The target was a SAM domain-containing protein from Caenorhabditis. Its binding site lay along a mostly helical surface bordered by loops, and the starting design was a helical minibinder of 75 residues.

Target sequence: MDQPQLHKPREPLKVGPRGGKVYTPPGKGMDIRKWNKEDVDMWMTCFLRPDMYPNTYLATTKQQIDGETLYWMVKEPQKDIHQVLQIPFLSYRVMMRNAAAVINKHTEVTFQKNWAKFRARRNRST

Starting binder sequence: SPTEEEIDELRRSIEESEEELALLAEQYDEAVRRAERLIAEGSEDAEEALRQIQLLKERYKTTKIILALDEEAAQ

Predicted structure:
């Protein structure tokens, strides 16, 4: 049985309150509900590097967290969820932080796109 | 225990989140005024304006979660 391979992580992107870049898995957009567990694992390498945090990374990937679970971690946060998921607190903190950034950016981009279409429709000449 | 660098990074993140909450509150008030105006006019655009309010509320809640996590880590 072949060992799983880790894809080279994307270069780190700046994340800020005003819509800076966010980390996404290779070939995936910002709708994290569409990420599978392999996407989440590769995404985590951007901020929880396996060469720097090998035991923490392995403990987290062992739980096979997919994008749907990650989304609900952010949308319905609970005090003890990291214990329920059996992941280290460090993993929980950075995953929540970075997932919230992706969700906020996706919401912001969607908003701007939809609002631009709305303004263009109202301003159209007859 | 967190290092001095980690604490400084958390403090920066806390400040950024507090600034974002203030900005989102301003945007919310403006979005509410816009929605009220469009509703009074009977505009078709009122539904989109209400969706903007809902998305701002969602961003506010998510930013508060980030802030709470960072504050806990900075203890």
């Amino acid at each position: 049985m072949d060992q799983p391979q880790l894809h080279k992580p994307r270069e780190p992107l700046k994340v800020g309150p005003r819509g800076g870049k966010v980390y996404t898995p290779p070939g995936k957009g910002m709708d994290i509900r569409k990420w599978n567990k392999e996407d989440v694992d590769m995404w985590m390498t951007c901020f929880l590097r396996p060469d720097m945090y090998p035991n923490t990374y392995l403990a987290t990937t062992k739980q096979q967290i997919d994008g749907e679970t990650l989304y609900w971690m952010v949308k319905e946060p609970q005090k003890d969820i990291h214990q329920v998921l059996q992941i280290p607190f460090l993993s929980y903190r950075v995953m929540m932080r970075n997932a919230a950034a992706v969700i906020n950016k996706h919401t912001e981009v969607t908003f701007q796109k939809n609002w631009a279409k709305f303004r263009a429709r109202r301003n159209r000449s007859t | 225990s967190p290092t001095e660098e980690e604490i400084d990074e958390l403090r920066r993140s806390i400040e950024e989140s507090e600034e974002e909450l203030a900005l989102l509150a301003e945007q919310y008030d403006e979005a509410v005024r816009r929605a009220e105006r469009l509703i009074a006019e009977g505009s078709e655009d009122a539904e989109e304006a209400l969706r903007q309010i809902q998305l701002l509320k969602e961003r506010y809640k998510t930013t508060k979660i980030i802030l709470a996590l960072d504050e806990e880590a900075a203890q």

All structures and effects on binding described here were computed, and none was measured. Each trial made one mutation in the running best, initially the starting design, and was judged against it.

Trial 1 made p.Ser13Phe in the binder's first helix, where serine hydrogen-bonded to target Arg97. Predicted affinity for the target after this mutation was reduced. The mutant could not be placed on the target with confidence, so its contacts were unknown. Phenylalanine has no hydroxyl to preserve the hydrogen bond, and its ring may also have been too bulky.

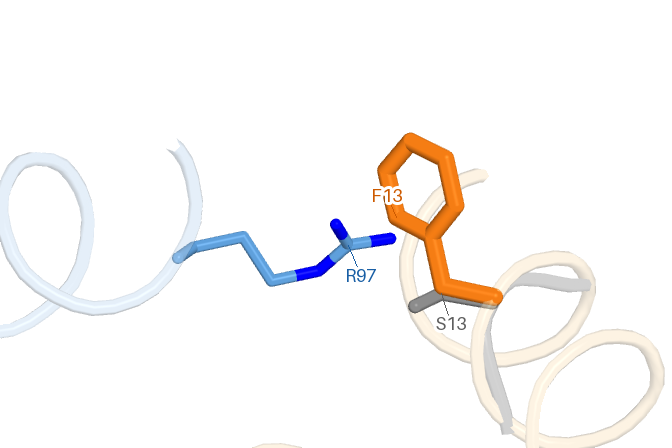
The p.Ser13Phe variant is laid onto the earlier design's pose, with the old side chain in gray, the new one in orange and target Arg97 in blue. Here and below, any dashes link polar atoms that lie close in one sampled model; only those that persist from model to model count as bonds in the text.

Trial 2 introduced p.Asp45Lys in the second helix. The aspartate lay against target Phe118 and formed salt bridges with target Arg121 and Arg122. The prediction was a probable impairment of binding. No reliable bound arrangement emerged, but a positive charge facing these arginines would plausibly have turned attraction into repulsion.

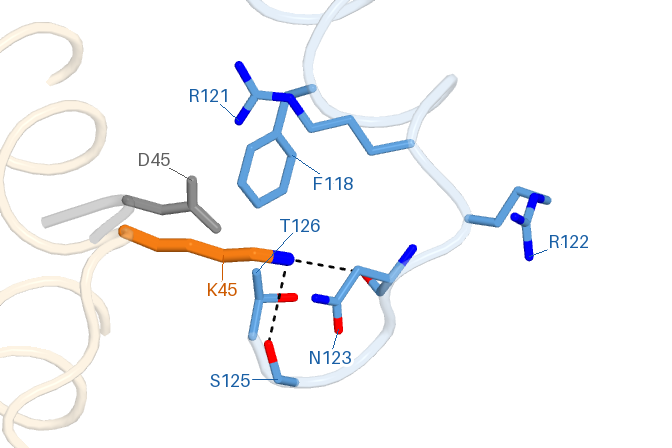
The site of p.Asp45Lys is shown with target Phe118, Arg121 and Arg122.

Trial 3 tested p.Asp70Gln, late in the second helix, where aspartate formed a salt bridge with target Arg97. The mutant was expected to bind far less avidly than the running best. Its position on the target was uncertain. Glutamine can form hydrogen bonds but is neutral and longer, which suggested that a compact negative charge mattered here.

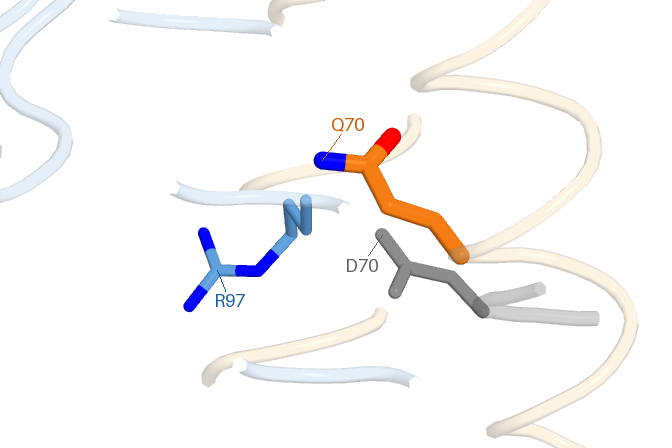
The mutation p.Asp70Gln is shown beside target Arg97.

Trial 4 made p.Leu55Met in the second helix, where leucine rested against target Thr107 and Phe111. What this did was boost predicted binding greatly, and the mutant became the running best. Methionine kept both neighbours and also reached target Glu108, perhaps because its longer, unbranched chain could follow the surface more closely.

The binder also shifted. Its Glu5 gained a hydrogen bond to target Tyr53, and its Glu6 and Leu10 met target Phe89. Meanwhile, binder Arg34 left target Trp115, and binder Asp45 left target Phe118 and Arg121. The benefit therefore need not have been wholly local.

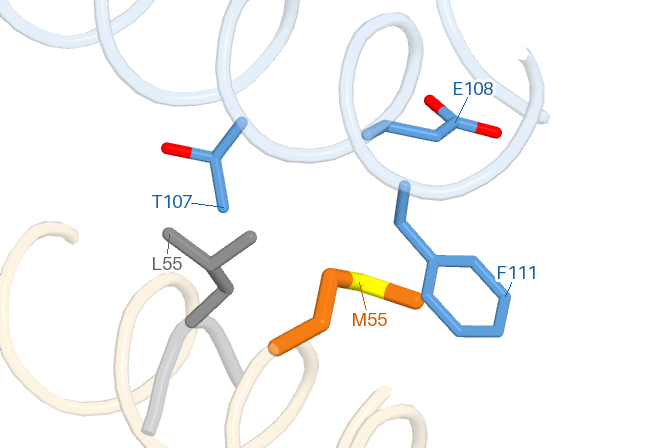
The site of p.Leu55Met is shown with target Thr107, Glu108 and Phe111.

Trial 5 introduced p.Thr62Asp in the second helix. Threonine hydrogen-bonded to target Lys75 and sat against target Ala100 and Asn104. Computed affinity after the change was sharply reduced, and no dependable model of the complex resulted. Although aspartate might seem a natural partner for lysine, stripping water from a charge in a closely packed spot is costly, and threonine's methyl group may have been missed too.

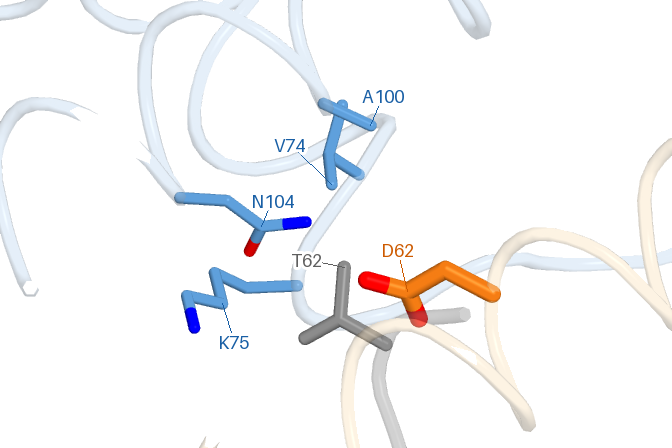
Target Val74, Lys75, Ala100 and Asn104 are drawn around p.Thr62Asp.

Trial 6 tested p.Ile65Leu at a second-helix residue that touched Pro77 in a target loop. The modelled effect was a probable impairment. Leucine still touched the proline, while binder Glu5 lost its hydrogen bond to target Tyr53. The different branching may have altered the fit, but the local contacts offered no clear explanation.

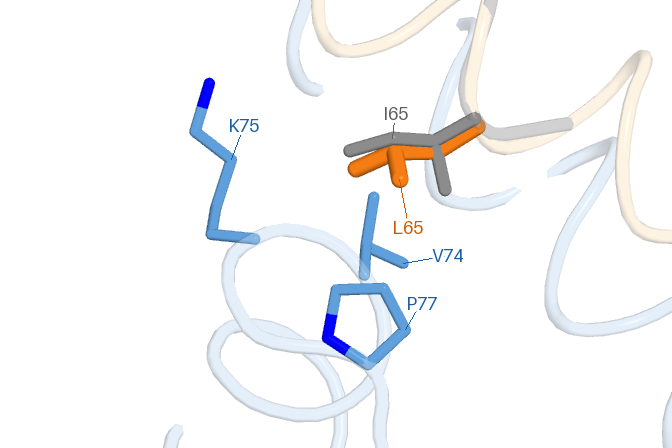
The mutation p.Ile65Leu appears with target Val74, Lys75 and Pro77.

Trial 7 made p.Glu6Val in the first helix, where glutamate lay against target Phe89 and Leu90. The mutant was expected to bind much as the running best did, and it was not kept. Valine only grazed target Tyr53 and Arg93, and binder Glu5 and Leu10 lost their respective contacts with target Tyr53 and Phe89. New packing, of binder Ile66 against target Arg97 and binder Leu69 against target Tyr92 and Met96, may have offset these losses.

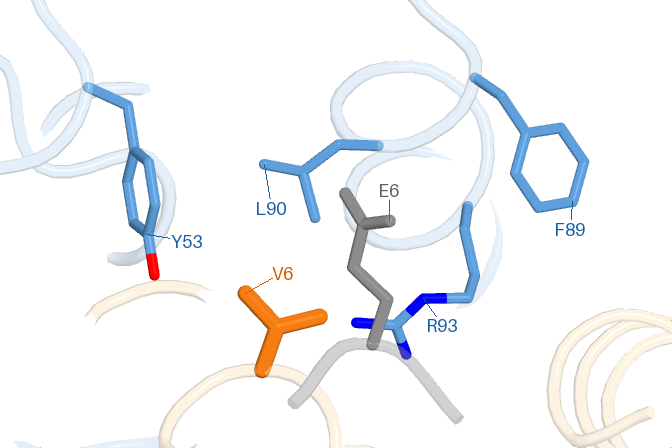
The site of p.Glu6Val is shown with target Tyr53, Phe89, Leu90 and Arg93.

Trial 8 introduced p.Ile66Leu in the second helix, where isoleucine fitted against target Met96 and Ala100. Its effect was to reduce predicted binding greatly. Leucine contacted target Arg97 instead, and the first helix lost contacts with target Tyr53 and Phe89. Because these isomers are similar in size and hydrophobicity, the likely difference was shape: isoleucine branches closer to the backbone and apparently suited this nonpolar patch better.

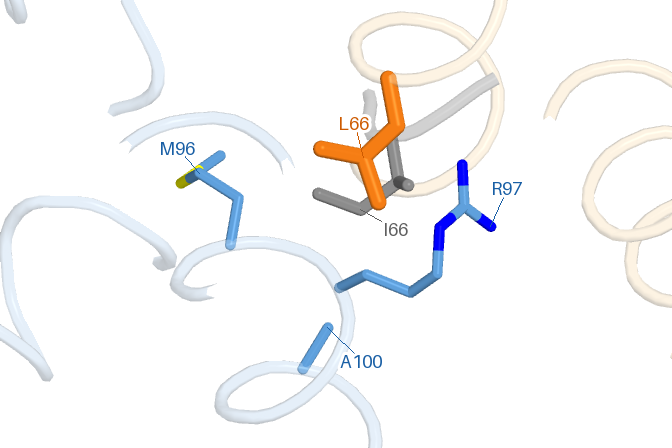
Target Met96, Arg97 and Ala100 are drawn around p.Ile66Leu.

Trial 9 tested p.Arg59Thr in the second helix. Arginine stretched across target Asn104, Thr107 and Glu108, forming a salt bridge with the glutamate. Predicted affinity after the substitution was lower. Threonine reached only Asn104 of these, and binder Glu5 and Glu6 lost contacts, although binder Asp70 gained one with target Arg93. The short side chain probably covered too little of the target helix.

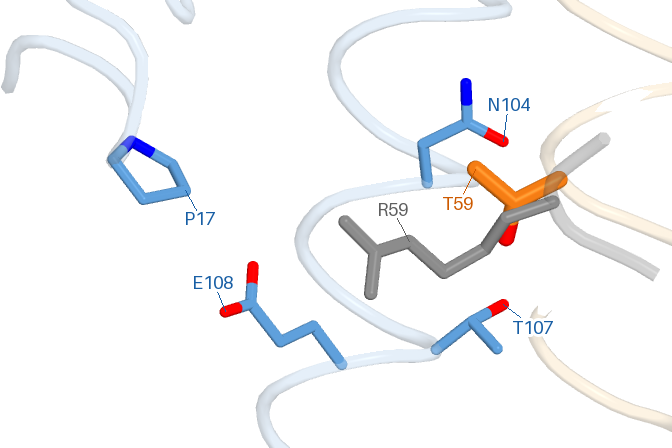
The mutation p.Arg59Thr appears with target Pro17, Asn104, Thr107 and Glu108.

Trial 10 made p.Glu16Ala in the first helix, at a glutamate that formed a salt bridge with target Arg97. The prediction was a probable wash, and glutamate stayed. Alanine made no persistent contact with the target. The bridge evidently contributed little, as can happen when pairing two charges scarcely repays the loss of their surrounding water.

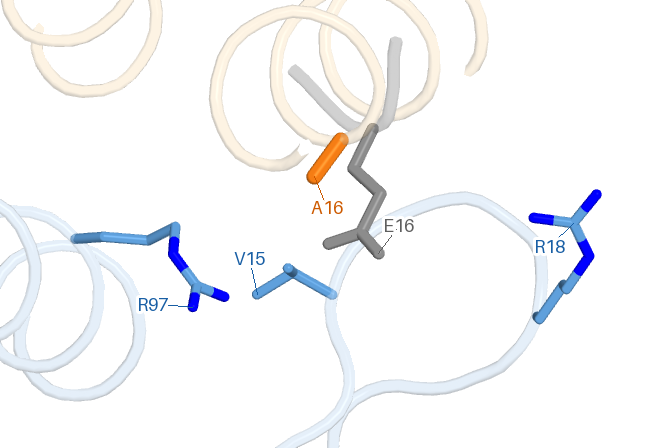
The site of p.Glu16Ala is shown with target Val15, Arg18 and Arg97.

Trial 11 introduced p.Arg59Met, replacing the arginine that lay along target Asn104, Thr107 and Glu108 and paired with the glutamate's charge. The mutant was expected to bind more avidly than the running best, and it took that place. Methionine retained all of these packing partners without the salt bridge. Set beside the threonine result, this suggested that a long, flexible side chain mattered more than a positive charge.

The binder shifted again, bringing its Ile66 against target Arg97 and its Leu69 against target Phe89 and Tyr92. The first-helix contacts gained in trial 4 were lost.

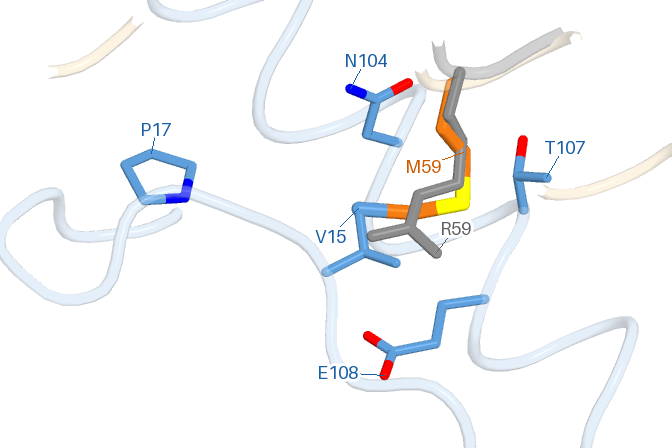
Target Asn104, Thr107 and Glu108 are drawn around p.Arg59Met.

Trial 12 tested p.Leu10Gln in the first helix, where leucine now leaned on target Arg93. What the change did was reduce predicted binding. Glutamine scarcely reached the arginine, and the binder moved. New salt bridges from binder Glu44 and Glu58 to target Arg122 and Lys75, respectively, did not compensate. A polar amide was probably a poorer partner than leucine for the hydrocarbon portion of the arginine side chain.

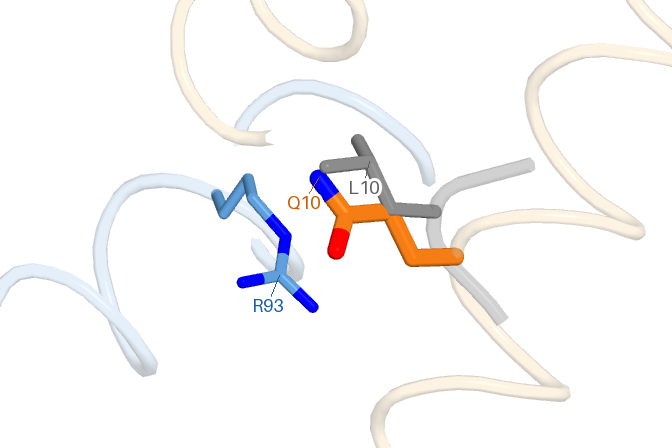
The mutation p.Leu10Gln is shown beside target Arg93.

Trial 13 made p.Asp70Trp, at an aspartate whose salt bridge in the running best was with target Arg93. Computed affinity afterward was far lower. Tryptophan lay against target Arg93 and Arg97, and binder Leu69 lost touch with the former, although contacts formed elsewhere, including binder Leu23 with target Pro17. Both an amide and an aromatic ring had now fared badly here, supporting the inference that these arginines favored a negative charge.

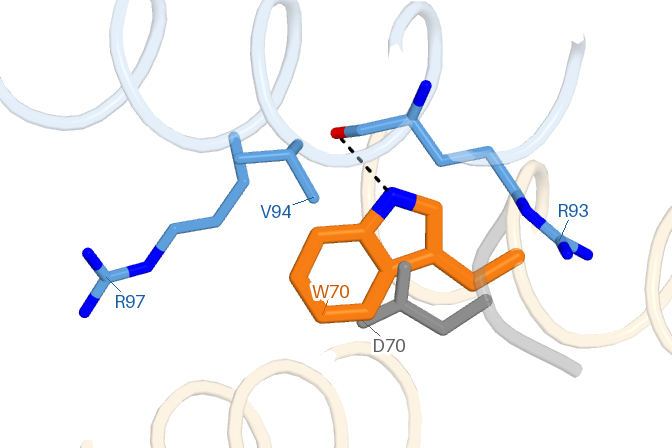
The site of p.Asp70Trp is shown with target Arg93, Val94 and Arg97.

Trial 14 introduced p.Gln27Asn at a first-helix position with no lasting target contact. The modelled result was probably no change in binding, and the mutation was set aside. Asparagine likewise made no stable contact, though binder Glu20 came against target Pro17. Shortening an amide side chain outside the interface presumably disturbed little.

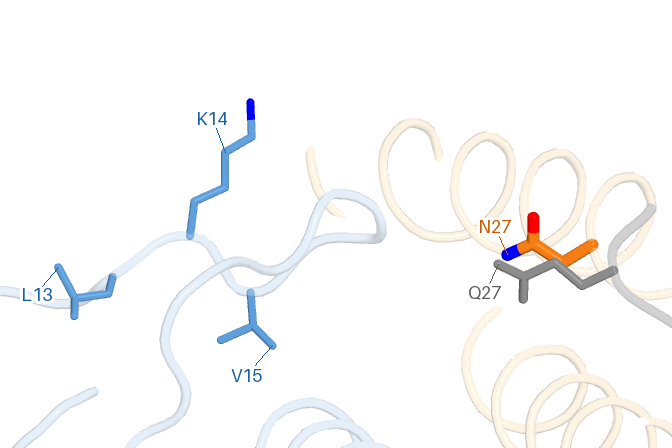
The mutation p.Gln27Asn appears with target Leu13, Lys14 and Val15.

Trial 15 tested p.Met55Leu, restoring the original residue where methionine now rested on target Phe111. The mutant was expected to bind far less avidly than the running best. Leucine touched target Thr107 as well as Phe111, and binder Glu44 gained a salt bridge with target Arg122, so the contacts did not explain the loss. The result nevertheless agreed with trial 4: methionine was strongly preferred whether binder position 59 held arginine or methionine.

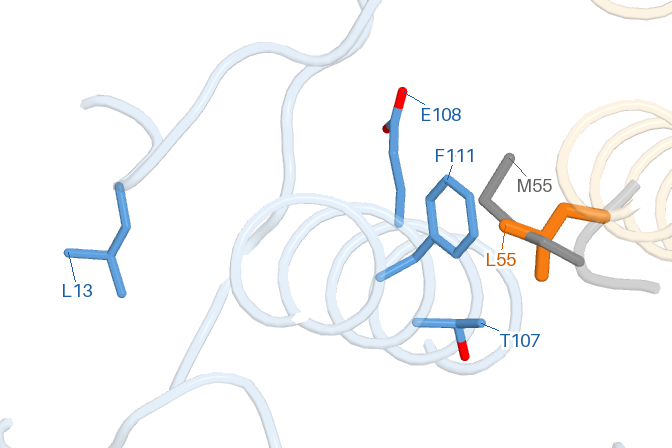
Target Thr107, Glu108 and Phe111 are drawn around p.Met55Leu.

Trial 16 made p.Glu48Gln in the second helix, where glutamate lay against target Phe111 and Trp115. Its effect was essentially to leave predicted binding as it was, and it was not carried forward. Glutamine touched the same rings, suggesting that the contact depended more on the shape these residues share than on charge.

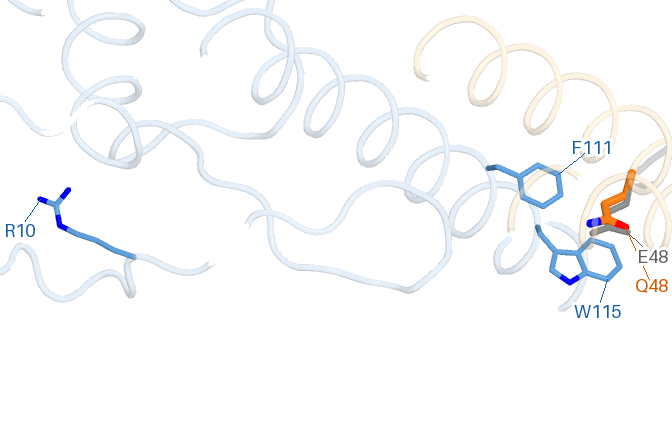
The site of p.Glu48Gln is shown with target Arg10, Phe111 and Trp115.

Trial 17 introduced p.Ala73Glu near the end of the second helix, where alanine touched target Phe89. Predicted affinity after this mutation was reduced. Glutamate kept that contact but brought its charge close to target Asp80, a likely source of repulsion. Although some contacts formed elsewhere, binder Leu69 left target Phe89 and Tyr92, and binder Ser13 lost its hydrogen bond to target Arg97.

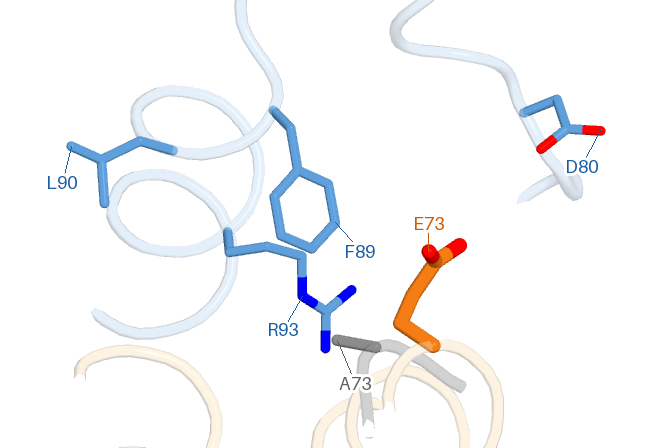
The mutation p.Ala73Glu appears with target Asp80, Phe89, Leu90 and Arg93.

Trial 18 tested p.Glu9Ile in the first helix, where glutamate only brushed target Arg93. The prediction was a probable impairment. Isoleucine settled against target Leu90, and binder Glu5 and Leu10 regained target Tyr53 and Phe89, respectively. However, binder Leu69 came away from target Phe89, Tyr92 and Arg93. The first helix may have gained its contacts at the expense of more valuable packing by the second.

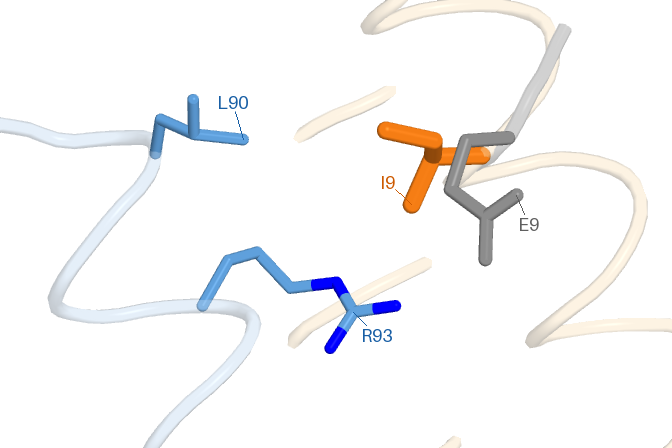
Target Leu90 and Arg93 are drawn beside p.Glu9Ile.

Trial 19 made p.Leu10Ile, at the first-helix leucine that rested on target Arg93. The mutant was expected to bind more avidly than the running best, and it was kept. Isoleucine contacted the same arginine, and binder Glu44 gained a salt bridge with target Arg122. That bridge had also appeared in several poorer variants, so it was unlikely to explain the gain alone. Together with the glutamine result, the outcome suggested a preference for a nonpolar side chain, with isoleucine perhaps fitting more closely.

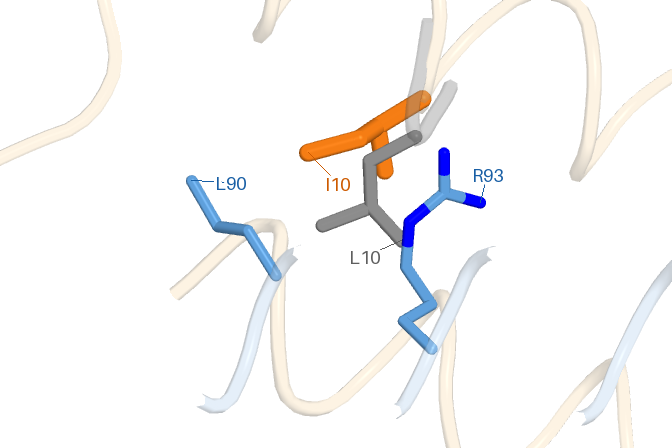
The site of p.Leu10Ile is shown with target Leu90 and Arg93.

The best design overall thus carried p.Leu10Ile, p.Leu55Met and p.Arg59Met. It was predicted to bind far better than the starting design, and its interface was modelled with confidence.

Final binder sequence: SPTEEEIDEIRRSIEESEEELALLAEQYDEAVRRAERLIAEGSEDAEEALRQIQMLKEMYKTTKIILALDEEAAQ

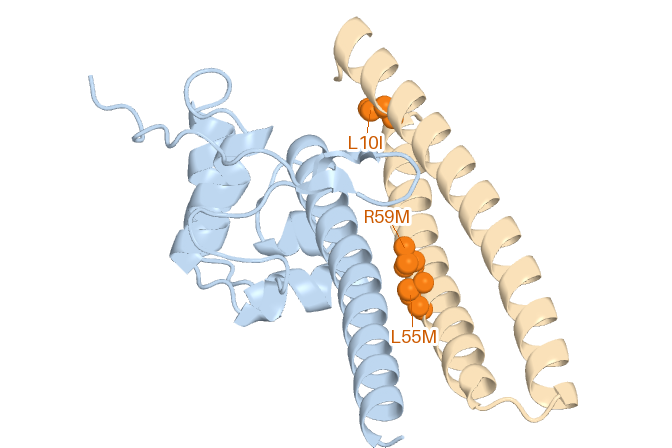
The final complex is shown with the target in pale blue, the binder in pale orange and the side chains from p.Leu10Ile, p.Leu55Met and p.Arg59Met as orange spheres.

The predictions favored a binder whose second helix carried most of the interface. Long, flexible methionines at binder positions 55 and 59 suited the target surface from Asn104 to Phe111. Further along, side chains branched near the backbone were preferred: binder Thr62 against target Lys75, Ala100 and Asn104, binder Ile65 against target Pro77, and binder Ile66 against target Met96 and Ala100. Binder Leu69 covered target Phe89, Tyr92 and Met96, although its contribution was never tested directly. Around target Arg93 and Arg97, the favored binder residues were a negatively charged Asp70, a nonpolar Ile10 and a small Ser13. An acid was also preferred to a base at binder position 45, near target Arg122.

The changes to avoid most, by these predictions, were leucine at binder position 55 or 66, aspartate at 62 and loss of the acid at 70. Bulk at binder position 13, a short side chain at 59, a polar one at 10, isoleucine at 9 and an acid at 73, close to target Asp80, were also disfavored. Binder positions 6, 16, 27 and 48 tolerated the substitutions tried, whereas along the middle of the contacting helix even a change in branching altered predicted binding.